# Fitting an antibody to a phage tail assembly protein

How do you cover a greasy surface that has charges scattered through it? That was the problem posed by our target, a phage tail assembly protein from Pasteurellaceae. Its site mixed the valines and leucines of helices with glutamates and aspartates. Hydrophobic side chains gain from burial, whereas a carboxylate gives up its water reluctantly unless it finds a polar partner.

Here is the target sequence: MSNQAVETLKNLRVYTTYQLKHPVDLADGTRLTEINLRRLKGKDLGDFEEKRLDSKHEYQMVKFFVNRLSNLTFEDIDELDGIDINGLTVLIVDLLLEGKPKASES

And here is the starting antibody Fv: VH: QVQLVQSGAEVKKPGASVKVSCKASGYTFTFLFIHWVRQAPGQGLEWMGYINVNIGYTKYNEKFRGKATMTSDTSASTAYMELSSLRSDDTAVYYCARLNLISFALDYWGQGTTVTVSS VL: DIVMTQSPSTLSASVGDRVTITCKASQDVSNKLAWYQQKPGKAPKLLISDASRLQSGVPSRFSGSGSGTEFTLTISSLQPDDFATYFCQQGRYLPTTFGQGTKLEIK

The two are predicted to dock like this:
Amino acid sequence: MSNQAVETLKNLRVYTTYQLKHPVDLADGTRLTEINLRRLKGKDLGDFEEKRLDSKHEYQMVKFFVNRLSNLTFEDIDELDGIDINGLTVLIVDLLLEGKPKASES
Amino acid sequence: QVQLVQSGAEVKKPGASVKVSCKASGYTFTFLFIHWVRQAPGQGLEWMGYINVNIGYTKYNEKFRGKATMTSDTSASTAYMELSSLRSDDTAVYYCARLNLISFALDYWGQGTTVTVSS
Amino acid sequence: DIVMTQSPSTLSASVGDRVTITCKASQDVSNKLAWYQQKPGKAPKLLISDASRLQSGVPSRFSGSGSGTEFTLTISSLQPDDFATYFCQQGRYLPTTFGQGTKLEIK
């Protein structure tokens, strides 16, 4: 399997799918009904840290991770209903807090 | 002025239940994640779980699964926590606190609700 | 669970002293460490987030440092209002966990 094929399979690896409560029509004419999110990686955390967001810019944090973990553009994210932004935020919070480096007793 | 205001102190018998409220006021938060933290007399702080008030999603510390039930009223920006089958070792101050999504720190705290369970 | 260990458990100091409180995490928590102040009968108050970021309205005599597993809170010149209990908290992993507290008492 070539390196390109391996990268394609990794990019298609869906960790979770968020079902929109309020589907939207994207600019390309497609109707968005669900958003596929990949697993969080250390590079995503490092890149976010480099942004050095002010503590009051919570929506910018949400946009960063939704854009990074899905195929949505920033413009697509701005078109989502507030209910769905909150649903995605819950998934992101869970991903950020589940990132323990190894198995532990809990 | 931003505030989290909790319901008043409760005195309960073992086996009873209690429901504590936490209302956010003074500013509308786009992302209202409310954490519940308990502090037994003379003890440190212990995280119980969180709720996203906007959609009602909950996450529990496993130690409190089955003991605590968190709910919300989105239109009132209010979180609730119910403790069931109270025992004397449930005597504590129960705090609600808001999670900041950038720092993952609790930047606003309610005044606390004292729950006393005595036989 | 990540164990947060504070030292000392109790600290006696005088107004004007420089005091330092240490917090050690049982695992790497990066910079996701917060410090809280709690006075008797009151809720905790956030002082510092991200190990060193001072919360708005907190006096500049408070400072924090560290990353990974070892963190410090420093009060450069102790004031009467600073006698309280101080807690650290790691915010990287669930369950989020607190140190056992350091009681800062007047000497």

Every structure and binding effect I describe was computed, and none was measured. Numbering is sequential along each chain. I call antibody residues heavy or light, and all others belong to the target.

At the start, heavy F31 and heavy F33 lay against the target's helices, CDR-H2 covered N86, V90 and D94, and CDR-H3 gathered around E58 and M61. A script then chose substitutions, each made on the running best.

## The heavy loops against the helices

The first step, heavy L99W in CDR-H3, was predicted to make binding far looser than in the starting design. The leucine had only grazed E58, and with tryptophan the antibody could not be placed reliably on the target. Perhaps the large ring did not fit these surroundings, but there were no trustworthy contacts to check. The leucine stayed.

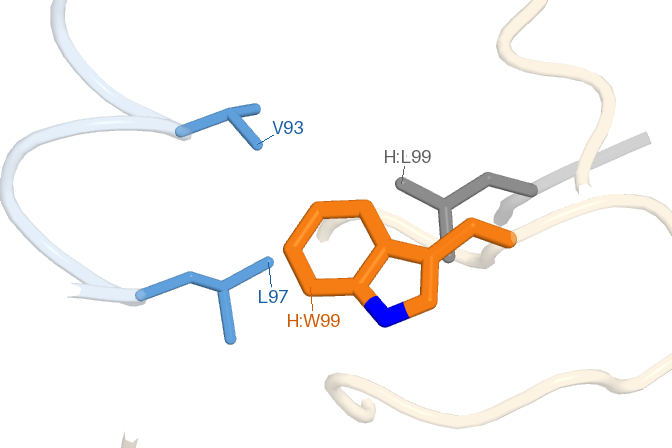
Heavy L99W is shown with the old side chain in gray, the new one in orange, and target V93 and L97 in blue. Throughout, dashed lines are the polar contacts of just the one model drawn; a bond that most other predictions lack is treated as absent in the text.

Next came heavy Y57D in CDR-H2, predicted to leave a poorer binder than the running best. The tyrosine had rested on V90 and D94 and hydrogen-bonded to D94, while the aspartate scarcely reached V90. Losing both ring and bond, and putting one acid near another, probably explained the cost. The tyrosine was kept.

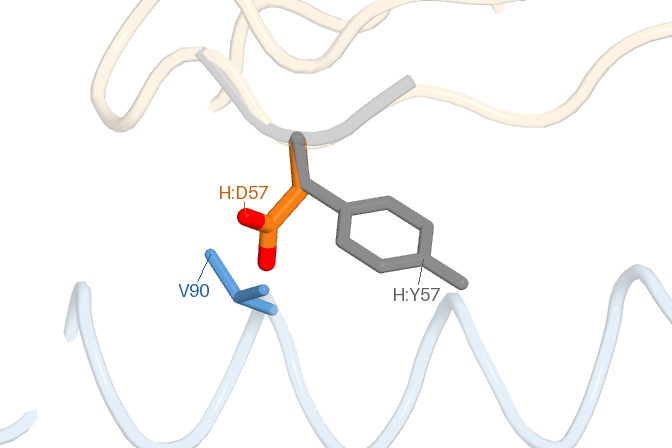
Heavy Y57D is shown by target V90, with the old binder laid onto the new pose.

For heavy F33W in CDR-H1, essentially no effect on affinity was expected. Both rings covered T89, V90 and V93, so the larger one found no new partner. Meanwhile, heavy N52 lost its packing against V90, as did heavy Y57 against D94. The starting design remained the running best.

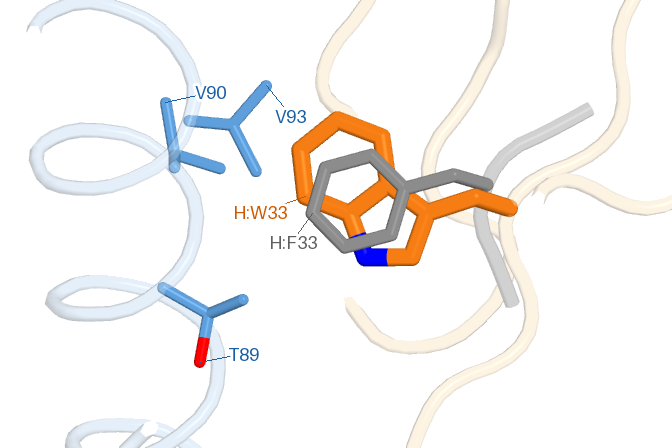
Heavy F33W is shown with target T89, V90 and V93.

Heavy I102V, in CDR-H3, was predicted to give tighter binding than the running best. The isoleucine had touched L53, S55, E58 and M61. Valine, one carbon smaller, kept the first three, and neighboring heavy L101 gained a contact with T89. The trim may have let the loop settle more comfortably, and it was carried forward.

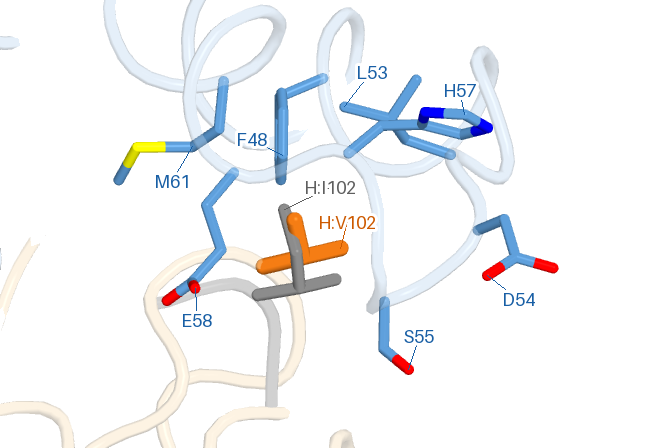
Heavy I102V is shown among target residues including L53, S55, E58 and M61.

Against this new running best, heavy L99R was predicted to make a far poorer binder. In this design the leucine lay against V93, whereas the arginine variant had no dependable pose. A long, charged side chain plausibly suited that hydrophobic spot badly, and it was dropped.

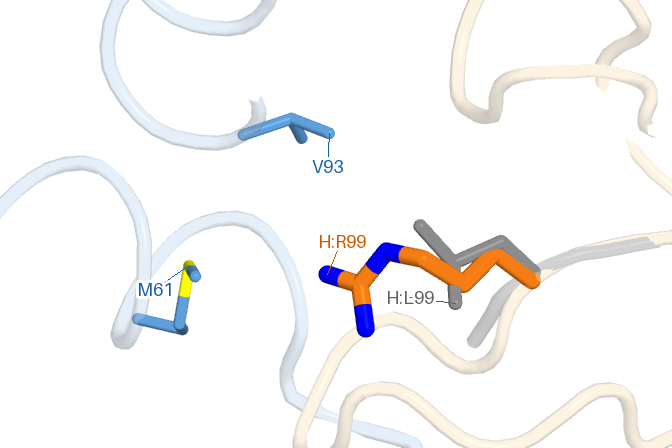
Heavy L99R is shown near target M61 and V93, with the variant laid onto the earlier design's pose.

## The light chain's edge

The next step, light K32R in CDR-L1, had no appreciable predicted effect on affinity. Neither lysine nor arginine held a steady contact with the target, and both carried a positive charge. A new hydrogen bond from the heavy T30 backbone to N86 brought no evident advantage, so the lysine stayed.

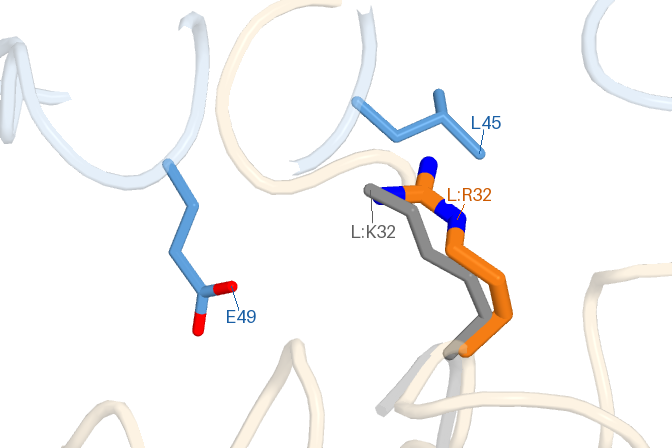
Light K32R is shown with target L45 and E49.

At the same position, light K32Q left the modelled binding far looser than in the running best. The lysine had no lasting contact to lose, yet glutamine left the whole pose uncertain, so direct contacts did not explain the result. Since arginine had been tolerated, positive charge may have mattered, perhaps through longer-range attraction to E49. The glutamine was discarded.

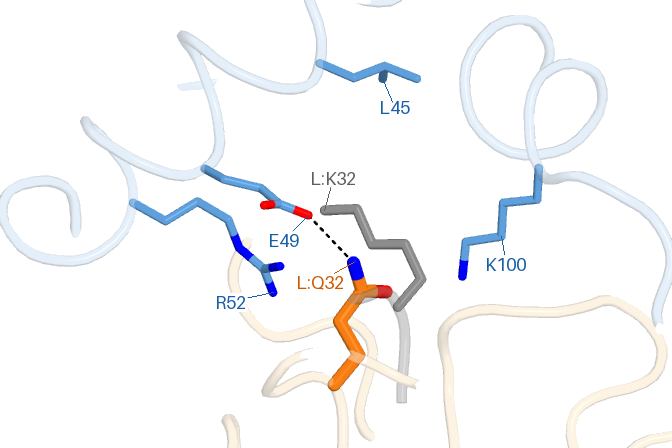
Light K32Q is shown with target L45, E49, R52 and K100.

Light Y93D, in CDR-L3, was predicted to leave a much poorer binder than the running best. The tyrosine had leaned on E98, and with aspartate no reliable pose emerged. My inference is that the substitution removed a broad packing surface and set a negative charge beside a glutamate. It was not kept.

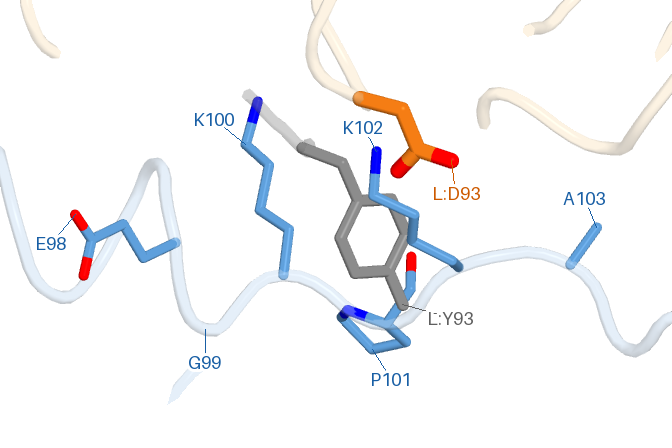
Light Y93D is shown beside the target stretch from E98 to A103.

## Around T89, V90 and E58

The computed effect of heavy F33V on affinity was strongly detrimental. Phenylalanine had spanned T89, V90 and V93, but valine made no steady contact at all. Elsewhere, heavy F104 replaced heavy L101 against M61. Together with the tolerated tryptophan, this suggested that the position needed the reach of a large side chain. The phenylalanine stayed.

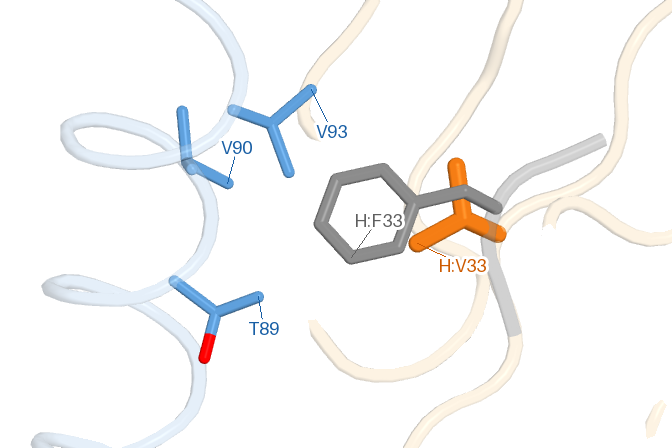
Heavy F33V is shown with target T89, V90 and V93.

With heavy N100I in CDR-H3, the antibody was expected to bind far more loosely than the running best. The asparagine had hydrogen-bonded to the backbone of S55, while isoleucine, which has no polar side-chain atoms, merely rested against that residue. Heavy L101 also lost its backbone hydrogen bond to E58, and heavy V102 came away from S55 and E58. Hydrogen bonds gained elsewhere, to E58 and N86, did not compensate. The asparagine, which was retained, probably anchored this part of the loop.

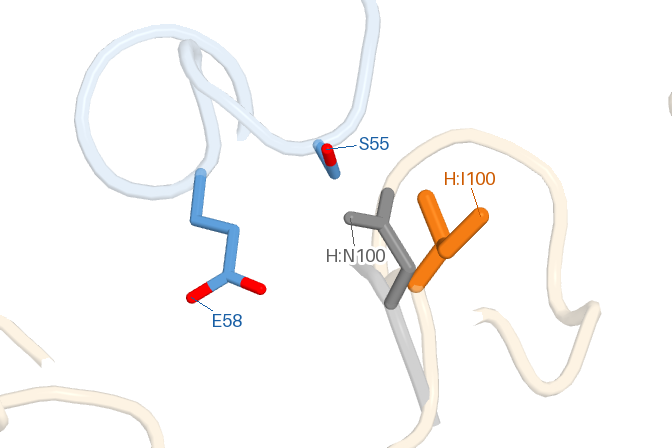
Heavy N100I is shown with target S55 and E58.

Heavy N52F, in CDR-H2, was predicted to make a better binder than the running best. Asparagine had touched V90, and phenylalanine reached both V90 and N86. Heavy N54 also gained a hydrogen bond to N86, although heavy L101 let go of T89 and light Y93 eased off E98. Fuller coverage of the helix plausibly outweighed those losses. This substitution joined heavy I102V in the running best.

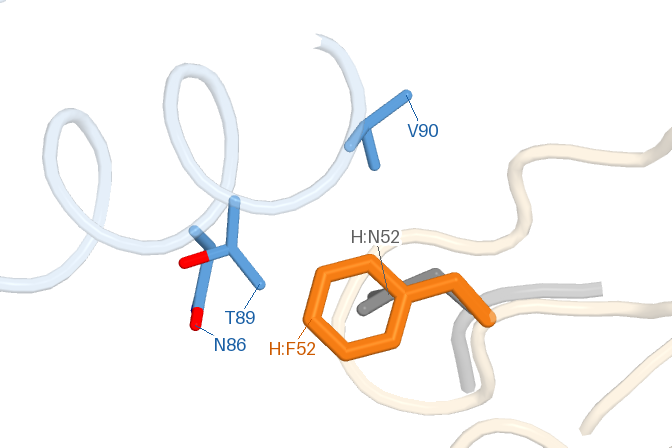
Heavy N52F is shown with target N86, T89 and V90.

## Along the helix to L97 and the loop beyond

For light Y93W, little or no effect on affinity was expected. By now the tyrosine only brushed L97, E98 and G99, whereas tryptophan lay along E98, G99, K100 and P101. Other contacts shifted both ways: light R92 gained a hydrogen bond to the L96 backbone, for example, while heavy F104 left V93. More contact with this loop evidently did not guarantee a gain, and the tyrosine stayed.

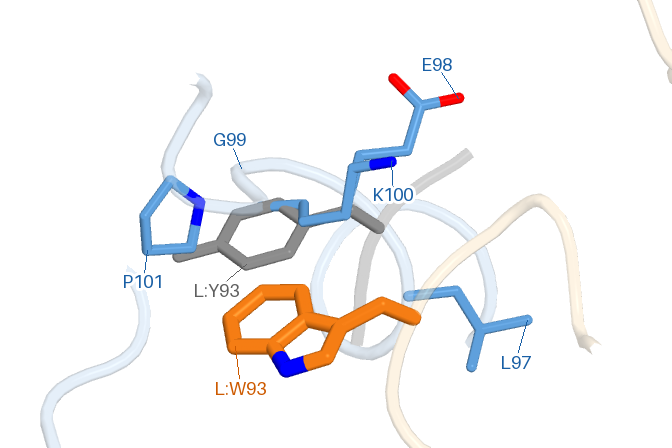
Light Y93W is shown beside the target stretch from L97 to P101.

Then heavy L99W came up again, and this time it was predicted to give tighter binding than the running best. Leucine had only skimmed E58 and V93, but tryptophan settled onto the hydrophobic pair V93 and L97. Heavy V102 picked up M61 and light R92 bonded to the L96 backbone, while heavy Y50 lost its hydrogen bond to D94 and heavy F104 left V93.

Why had the same substitution fared so badly in the first step? The antibody had since acquired heavy I102V and heavy N52F, which may have shifted the interface enough to admit the ring. These steps could not tell us whether one or both were needed. The tryptophan was carried forward.

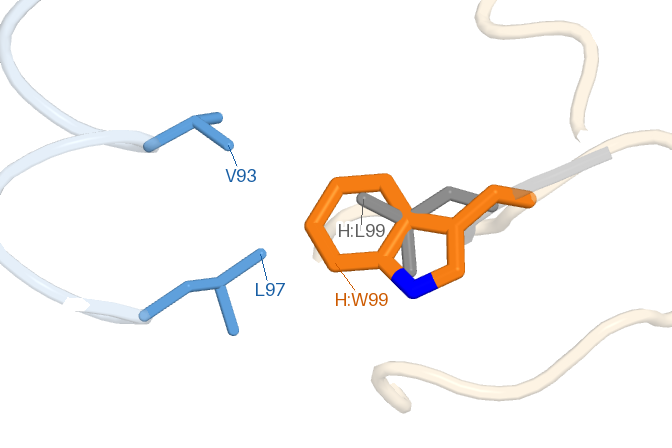
Heavy L99W is shown in this later design with target V93 and L97.

Against that running best, heavy F52I was predicted to leave a far poorer binder. The ring had covered N86, T89 and V90, and isoleucine held none of them steadily. Heavy F31 also lost Y59 and I85, heavy F33 lost T89, and light D50 came close to the like-charged E49. Hydrophobicity alone was apparently not enough, and the branched side chain may have been a poor shape for this spot. The phenylalanine remained.

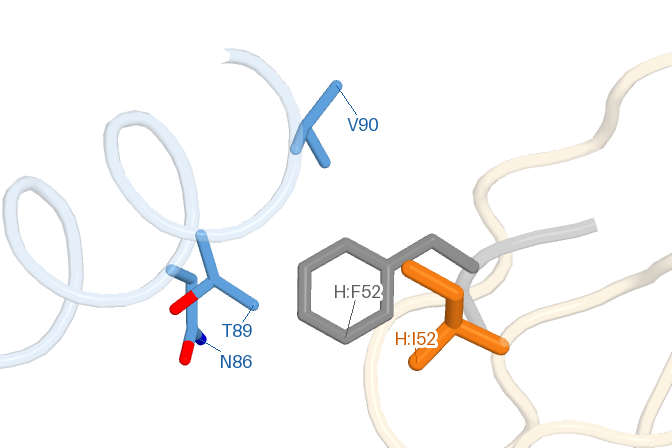
Heavy F52I is shown with target N86, T89 and V90.

The predicted effect of light L94I, in CDR-L3, on affinity was negligible. Both isomers touched L97 and made a backbone-to-backbone hydrogen bond with it, and isoleucine added a contact with E98. A main-chain bond can survive a change of side chain, which may explain the tolerance. The leucine was kept.

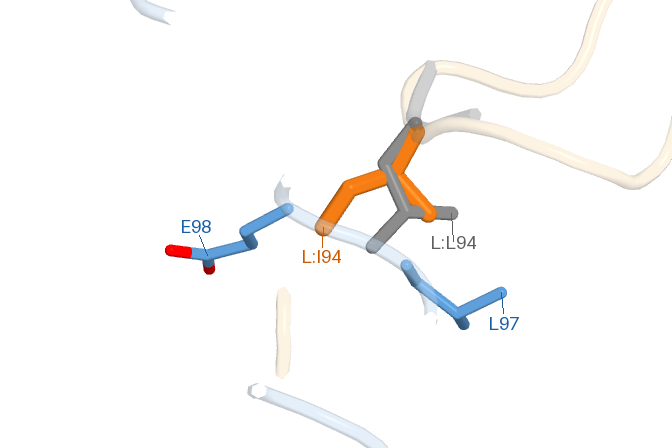
Light L94I is shown with target L97 and E98.

## The whole interface

The best design overall carried heavy I102V, heavy N52F and heavy L99W. It was predicted to bind far better than the start, and its interface was modelled with confidence.

Here is its sequence: VH: QVQLVQSGAEVKKPGASVKVSCKASGYTFTFLFIHWVRQAPGQGLEWMGYIFVNIGYTKYNEKFRGKATMTSDTSASTAYMELSSLRSDDTAVYYCARWNLVSFALDYWGQGTTVTVSS VL: DIVMTQSPSTLSASVGDRVTITCKASQDVSNKLAWYQQKPGKAPKLLISDASRLQSGVPSRFSGSGSGTEFTLTISSLQPDDFATYFCQQGRYLPTTFGQGTKLEIK

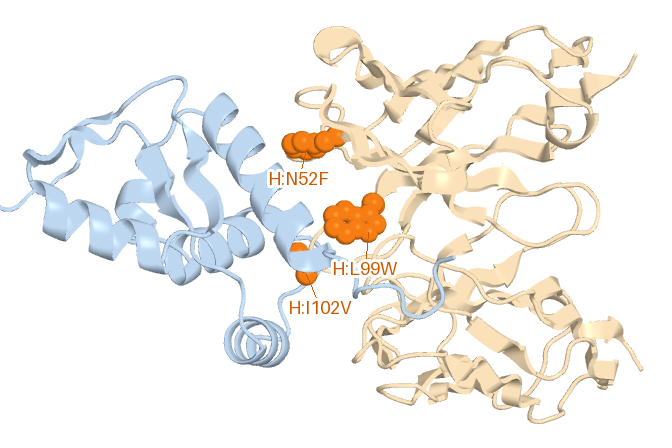
The final complex is shown with the target in pale blue, the binder in pale orange, and the side chains that differ from the start as orange spheres.

So what did this target want? The predictions favored aromatic rings along its helices. Heavy F31 covered V62 and I85, heavy F33 met T89 and V93, heavy F52 lay over N86, T89 and V90, and heavy Y57 combined packing with a hydrogen bond to D94. Heavy W99 extended that cover across V93 and L97, but was favored only in the design that already had heavy F52 and the compact heavy V102.

Around the rings, the favored design kept well-placed polar partners: heavy N100 for the S55 backbone, and the heavy R98 salt bridge and heavy L101 backbone for E58. The predictions also favored a positive charge at light 32 and an aromatic ring at light 93, and accepted either leucine or isoleucine at light 94.

They argued against aspartate in place of the tyrosines near D94 and E98, arginine at heavy 99, a hydrophobic replacement for heavy N100, and smaller branched side chains at heavy 33 or heavy 52. Each of those verdicts came from one setting, and as heavy L99W showed, a side chain's predicted worth could change with the residues around it.